Biochemist: The target is a spike base protein of the RCAP_Rcc01079 family, from Alphaproteobacteria: MKDKAIHISRHNGSPGENLWPITPSDDADLAFVTRGLYVGGDGDLMVIPWNGGELGDPVPIVGVLAGSLLPFRVARVLATGTTATNIVGID

The starting antibody Fv is: VH: EVKLEESGGGLVQPGGSMKLSCAASGFTFSKHWMDWVRQSPEKGLEWVAEILTKLRNYATNYAESVKGRFTISRDDSRSVVYLQMNNLKPEDTGIYYCTGQSFNYWGQGTTLTVSS VL: DIVLTQSPASLAVSLGQRATISCRASESITREAISYLNWFQQKAGQPPKFLIYAASFLASGVPARFSGSGSGTDFSLIIHPVEEDDTAVYFCQQVYSLPPTFGGGTKLEIK

Folding the sequences together gives this model.
């Protein structure tokens, strides 16, 4: 698990210019550990944070406002507990 | 599947009042913002109002053109959002859409006509 | 308020060709690489349908022949190849600041 995020870590692309859509999944980590999340459709997020060594426990972020830009390092966005939509990962 | 159904539109004279309703299903209504957007040939699509969730104290915001005349409200137990419109003007004429989750879901609209 | 100006007001495109619709914002609606621009499709007698969020990301169920691009103040919706079902009016919308505002629309016809 730890080595997965390190091996997925950034190619030589510019910081903060890699954007990708996030489909919440209970079973799969994100292709990249985020440095931020954009939330276009309001709601709750259930995330697994990345803390530099191993995956943490799921953490709810409730009542996220539409248009929020959350500065979190996230390894997974769970389908269970996530009602927000239009989620974009920022690397 | 998400469904939004507006009702309550019709013909009203200037200065009159009308209340629109929007019944929602297919999503957790109480956890999401709701908006009203109207459409007319003259002004196109125009945002009217929003109402946030209980977590956000049901905070509301209004387009400047309707402030003081329109009131948005919601009933989470019935999954309904309302738009009370008072002191109606001809420029309020249009199709009124209920939208959910920051414009991801739209109803079919209900037509309001404000005319003598 | 942020004004969105769409161009052209209308266009006719042959089946299978490319349609390009422009939206210009009166001030930047991009923050930290995220552009706060949505696109909608509206067919006659129907409500708007959500197509694209954050300038370039397809909403669920939207075919890959739709794409969006741009940042800052200048944005484009591209439809390629254009199909008969694409006859509609297309609207951009900014959600950067209150009030959210819409462009005036672009009517696409398949000739």

Where do they meet?

Structural biologist: The heavy chain covers the target's loops around Asp42, Leu65 and Thr85, and the light chain its strands around Leu19, Tyr38 and Val88. Numbering is sequential along each chain. Every structure and effect here is computed, with nothing measured in a lab.

Biochemist: The first candidate has three light mutations: lysine in place of Arg31, serine in place of Tyr53 and leucine in place of Val95.

Structural biologist: Framework Tyr53 rests on target Asn86 and Val88, while Arg31 grazes Leu69 and Val95 grazes Tyr38. The set is predicted to destabilize the complex greatly, leaving no reliable pose. Losing the ring may matter most, but it isn't isolated.

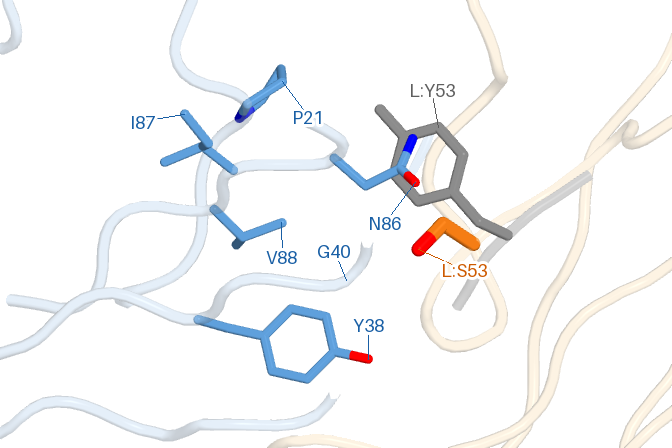
Serine in place of light Tyr53 near target Asn86 and Val88, with the old side chain gray, the new orange and the target blue. Each close-up shows one of several predicted models, with close polar atoms joined by dashes; the discussion ignores those that don't recur across predictions.

Biochemist: What about alanine in place of heavy Ser102?

Structural biologist: This CDR-H3 serine hydrogen-bonds to target Asp42. Alanine is predicted to stabilize the complex and enters the working design. It lightly touches Gly40, Gly41, Asp42 and Ala66, so a methyl may fit this spot better than a hydroxyl.

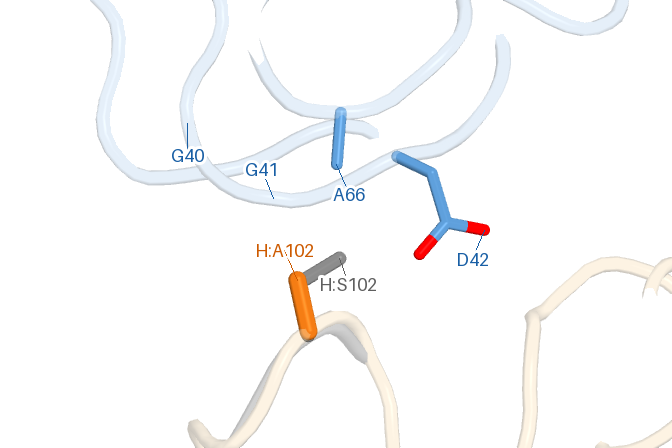
Alanine in place of heavy Ser102, beside target Gly40, Gly41, Asp42 and Ala66.

Biochemist: And alanine in place of heavy Lys31, asparagine in place of heavy Leu52 and valine in place of light Ile34?

Structural biologist: Lys31 forms a salt bridge with target Asp44, Leu52 brushes Leu65, and Ile34 packs against Leu19, Tyr38, Leu69 and Ile90. Marked destabilization is predicted. The salt bridge disappears and valine no longer reaches Leu19; either could contribute.

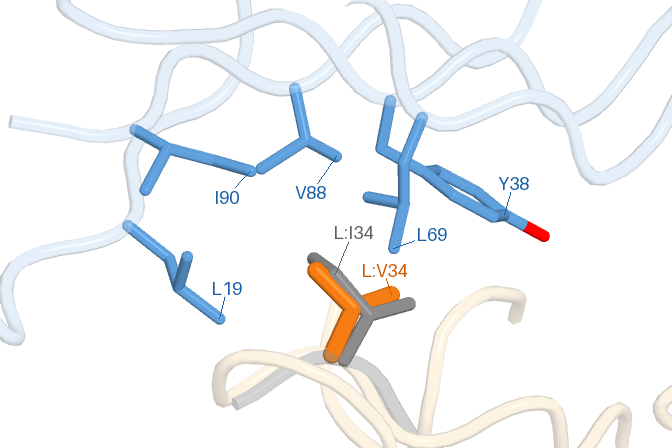
Valine in place of light Ile34, among target Leu19, Tyr38, Leu69 and Ile90.

Biochemist: Asparagine in place of light Tyr53, alone?

Structural biologist: That removes the ring lying on target Asn86 and Val88. It is predicted to destabilize the complex severely, with no dependable pose. A small polar side chain probably cannot cover that surface.

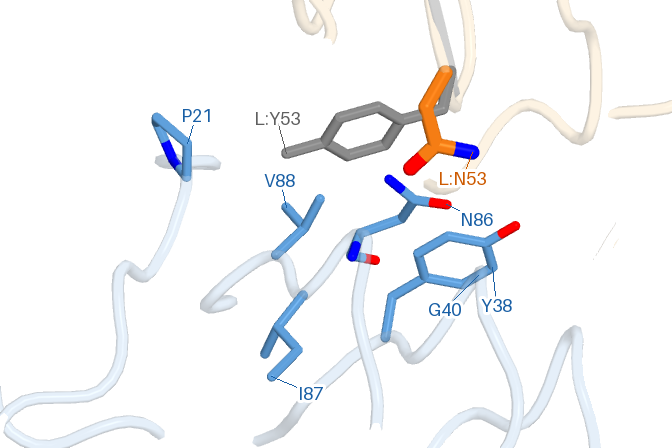
Asparagine in place of light Tyr53, overlaid on the earlier pose near target Asn86 and Val88.

Biochemist: Suppose that mutation comes with serine in place of heavy Asn104 and phenylalanine in place of light Tyr36.

Structural biologist: Asn104 hydrogen-bonds to target Asn86; Tyr36 packs against Tyr38 and Gly67 and hydrogen-bonds to the Gly67 backbone. Again the prediction is severe destabilization and an uncertain pose. Asn53 does that alone, so the others can't be judged.

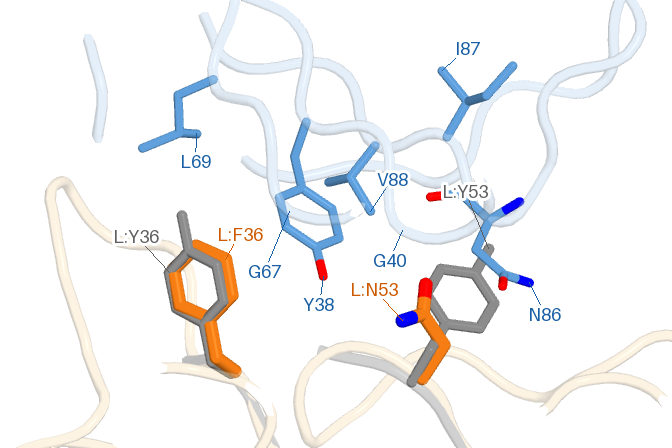
Phenylalanine in place of light Tyr36 and asparagine in place of light Tyr53, overlaid on the earlier pose near target Tyr38, Gly67 and Val88.

Biochemist: How does arginine in place of heavy Leu52 fare?

Structural biologist: This CDR-H2 leucine only skims target Leu65. Arginine is predicted to destabilize the complex. It skims Leu65 too, and heavy His32 gains a hydrogen bond to Asp42, so the contacts don't explain the result.

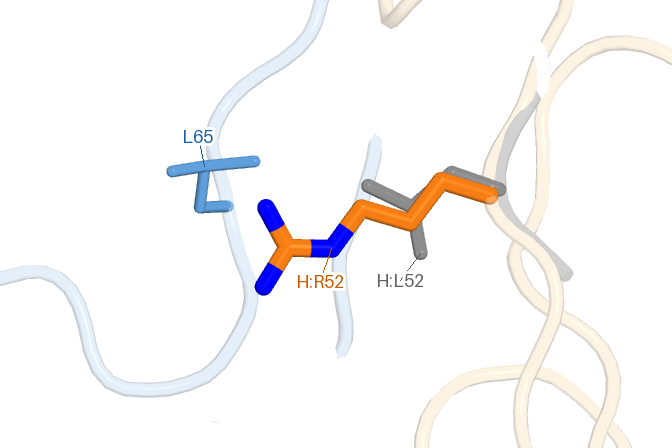
Arginine in place of heavy Leu52, beside target Leu65.

Biochemist: Now three in heavy CDR-H3: phenylalanine in place of Gln101, leucine in place of Ala102 and serine in place of Asn104.

Structural biologist: Gln101 hydrogen-bonds to target Thr85 and the backbones of Asp42 and Thr83, Ala102 sits by Gly40 and Gly41, and Asn104 bonds to Asn86. These are predicted to destabilize the complex heavily, and no trustworthy pose emerges. Bulky nonpolar groups may crowd the loop while sacrificing hydrogen bonds.

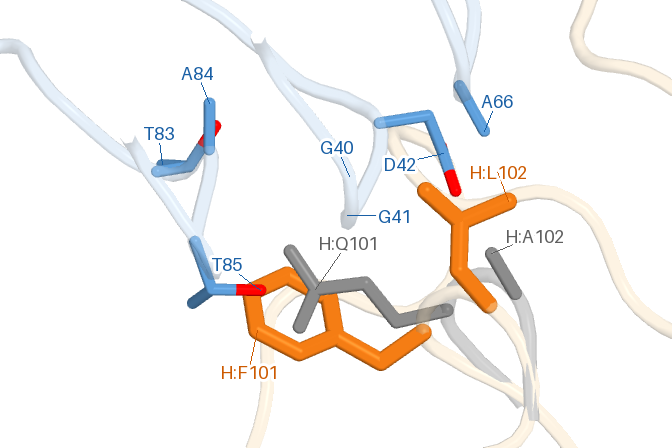
Phenylalanine in place of heavy Gln101 and leucine in place of heavy Ala102, overlaid on the earlier pose near target Gly41, Asp42 and Thr85.

Biochemist: Consider lysine in place of heavy Trp33, phenylalanine in place of heavy Leu55 and glutamine in place of light Ala59.

Structural biologist: Trp33 packs against target Asp42, Leu65 and Ala66, its backbone bonding to Asp42. Leu55 touches Val62, and Ala59 has no lasting contact. The trio is predicted to stabilize the complex greatly and joins the working design. Lys33 keeps only the Asp42 contacts, where its positive charge may help. Phe55 covers Val62 and Gly63, and Gln59 hydrogen-bonds to Asn86. None can be credited separately.

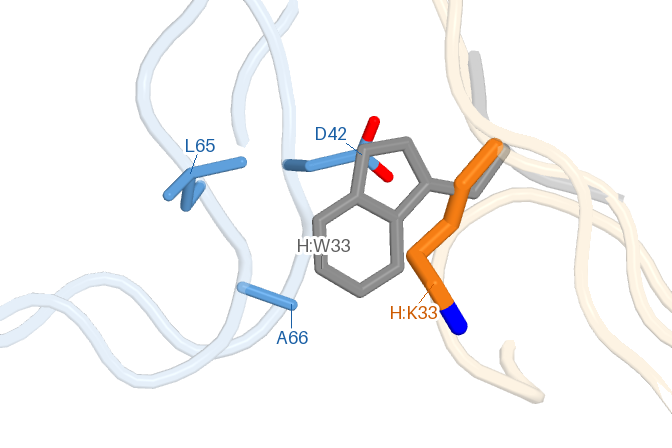
Lysine in place of heavy Trp33, near target Asp42, Leu65 and Ala66.

Biochemist: What does leucine in place of heavy Ala102 do by itself?

Structural biologist: Alanine just reaches target Gly40, Gly41, Asp42 and Ala66. A large destabilization is predicted. Leucine packs against Gly40 and Ala66, but heavy Gln101 loses its Gly41 contact and its bonds to the Asp42 and Thr83 backbones. The extra bulk apparently displaces that neighbor.

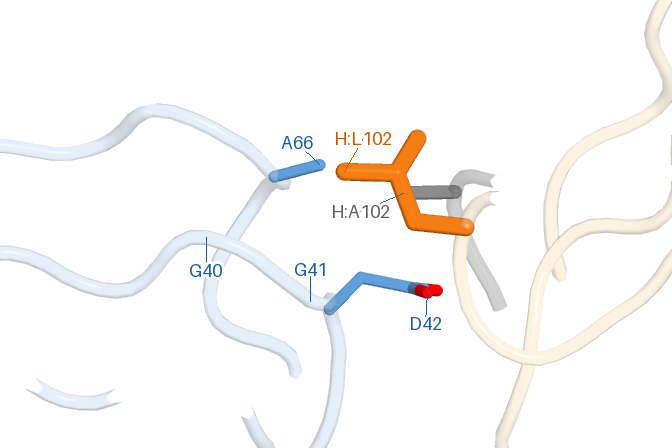
Leucine in place of heavy Ala102, beside target Gly40 and Ala66.

Biochemist: And methionine in place of light Ala33?

Structural biologist: This CDR-L1 alanine grazes target Leu19. Predicted stability is essentially unchanged, so alanine stays. Methionine reaches Gly16, Glu17 and Leu19, but packing at this edge seems to add little.

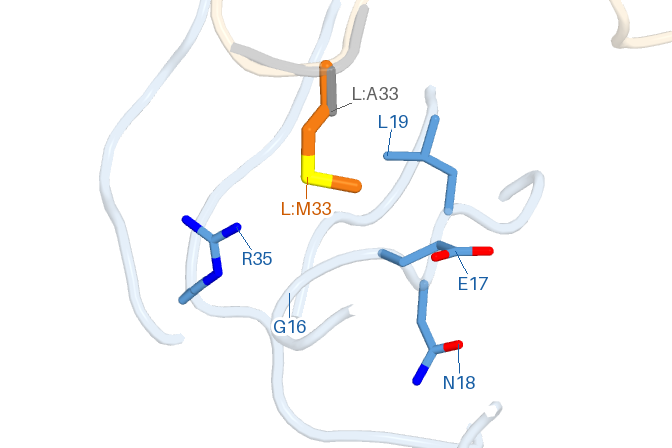
Methionine in place of light Ala33, near target Gly16, Glu17 and Leu19.

Biochemist: Next is aspartate in place of heavy Thr28, asparagine in place of heavy Gln101 and asparagine in place of light Thr30.

Structural biologist: Neither threonine has a steady contact. Gln101 packs against target Gly41 and Thr85 and bonds to the Asp42 and Thr83 backbones. The combination is predicted to stabilize the complex and becomes the working design. Asn101 trades the Thr83 bond for bonds to Thr85 and the Asp42 side chain. Heavy Asn104 also bonds to Thr85, and heavy Lys31 packs against Thr83. Asp28 brushes Thr83, while Asn30 stays clear. The shorter amide may fit better, though it isn't isolated.

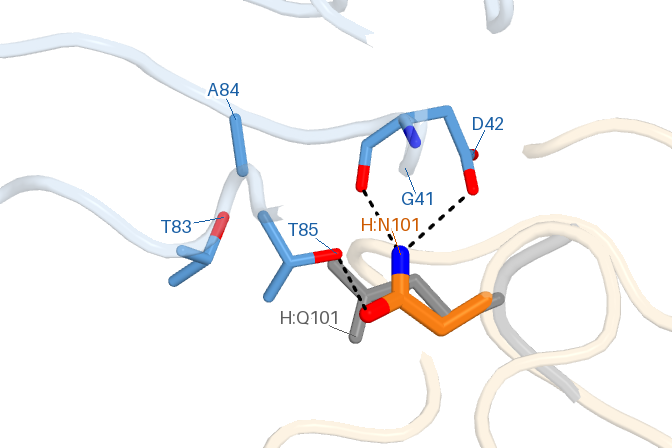
Asparagine in place of heavy Gln101, near target Gly41, Asp42 and Thr85.

Biochemist: How about glutamate in place of heavy Asn101, isoleucine in place of light Glu32 and valine in place of light Phe57?

Structural biologist: Asn101 bonds to target Asp42 and Thr85, Glu32 lies against Leu69, and Phe57 spans Leu19, Trp20, Pro21 and Val88. Together they are predicted to destabilize the complex sharply. Glu101 loses the hydrogen bonds and may repel Asp42, Ile32 shifts to Pro15, and Val57 retains only Pro21.

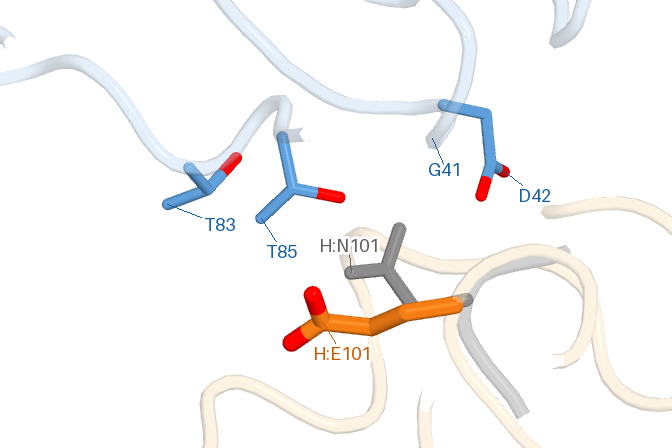
Glutamate in place of heavy Asn101, near target Asp42 and Thr85.

Biochemist: And leucine in place of heavy Phe55, threonine in place of heavy Asn101 and isoleucine in place of light Glu32?

Structural biologist: Phe55 covers target Val62 and Gly63, Asn101 bonds to Asp42 and Thr85, and Glu32 touches Leu69. The prediction is a less stable complex. Ile32 keeps Leu69, but Leu55 loses Gly63 and Thr101 merely packs against Gly41. The missing hydrogen bonds are a plausible cause.

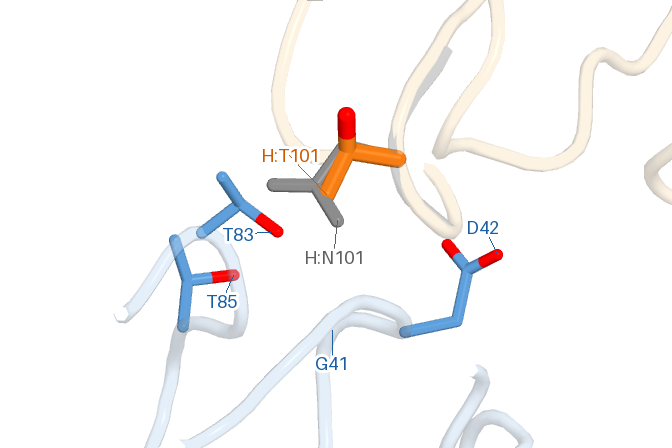
Threonine in place of heavy Asn101, near target Gly41, Asp42 and Thr85.

Biochemist: Take leucine in place of heavy Phe55 again, with glycine in place of heavy Asn101 and tyrosine in place of light Phe57.

Structural biologist: That alters the same heavy contacts, plus the ring over target Leu19, Trp20, Pro21 and Val88. This too is predicted to destabilize the complex. Gly101 forms no hydrogen bonds, Leu55 loses Gly63, Tyr57 loses Leu19, and light Ile34 slips off Leu69. Any could contribute.

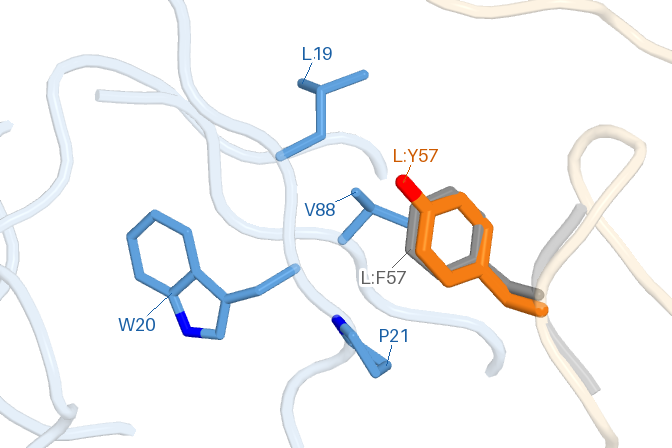
Tyrosine in place of light Phe57, near target Leu19, Trp20, Pro21 and Val88.

Biochemist: What about serine in place of heavy Phe55, arginine in place of light Ile34 and lysine in place of light Tyr53?

Structural biologist: Phe55 lies on target Val62 and Gly63, Ile34 among Leu19, Tyr38, Leu69 and Ile90, and Tyr53 on Asn86 and Val88. Strong destabilization is predicted, without a credible pose. Charged groups probably suit these largely nonpolar surfaces poorly.

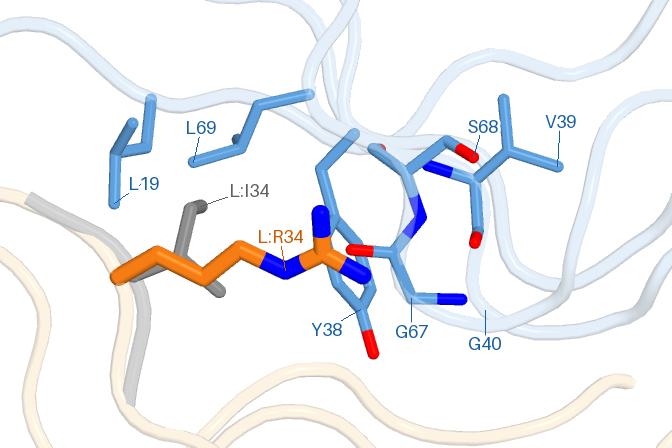
Arginine in place of light Ile34, overlaid on the earlier pose near target Leu19, Tyr38 and Leu69.

Biochemist: Which design comes out best?

Structural biologist: The one carrying heavy Asp28, Lys33, Phe55, Asn101 and Ala102 with light Asn30 and Gln59. Its complex is predicted to be far more stable than the starting one, with a confidently modelled interface: VH: EVKLEESGGGLVQPGGSMKLSCAASGFDFSKHKMDWVRQSPEKGLEWVAEILTKFRNYATNYAESVKGRFTISRDDSRSVVYLQMNNLKPEDTGIYYCTGNAFNYWGQGTTLTVSS VL: DIVLTQSPASLAVSLGQRATISCRASESINREAISYLNWFQQKAGQPPKFLIYAASFLQSGVPARFSGSGSGTDFSLIIHPVEEDDTAVYFCQQVYSLPPTFGGGTKLEIK

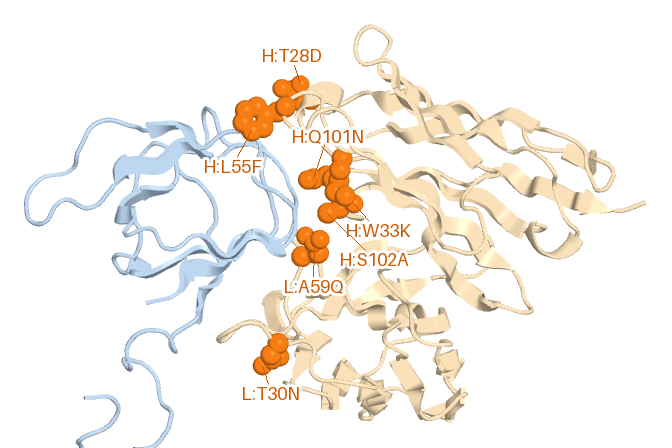
The whole final complex, with the target pale blue, the binder pale orange and side chains that differ from the start as orange spheres.

Biochemist: So what does this target want?

Structural biologist: Around its Asp42 loop, the predictions favor a tiny side chain at heavy 102, a short amide at heavy 101, and lysines at heavy 31 and 33 near Asp44 and Asp42. They favor phenylalanine at heavy 55 over Val62 and Gly63, and hydrogen bonds to Asn86 from heavy Asn104 and light Gln59. Across the strands, they favor light Ile34 and the rings of light Tyr36, Tyr53 and Phe57. Much of this rests on grouped mutations or retained contacts. The clearest things to avoid, each seen singly, are bulk at heavy 102, arginine at heavy 52 and trading light Tyr53 for a small polar residue.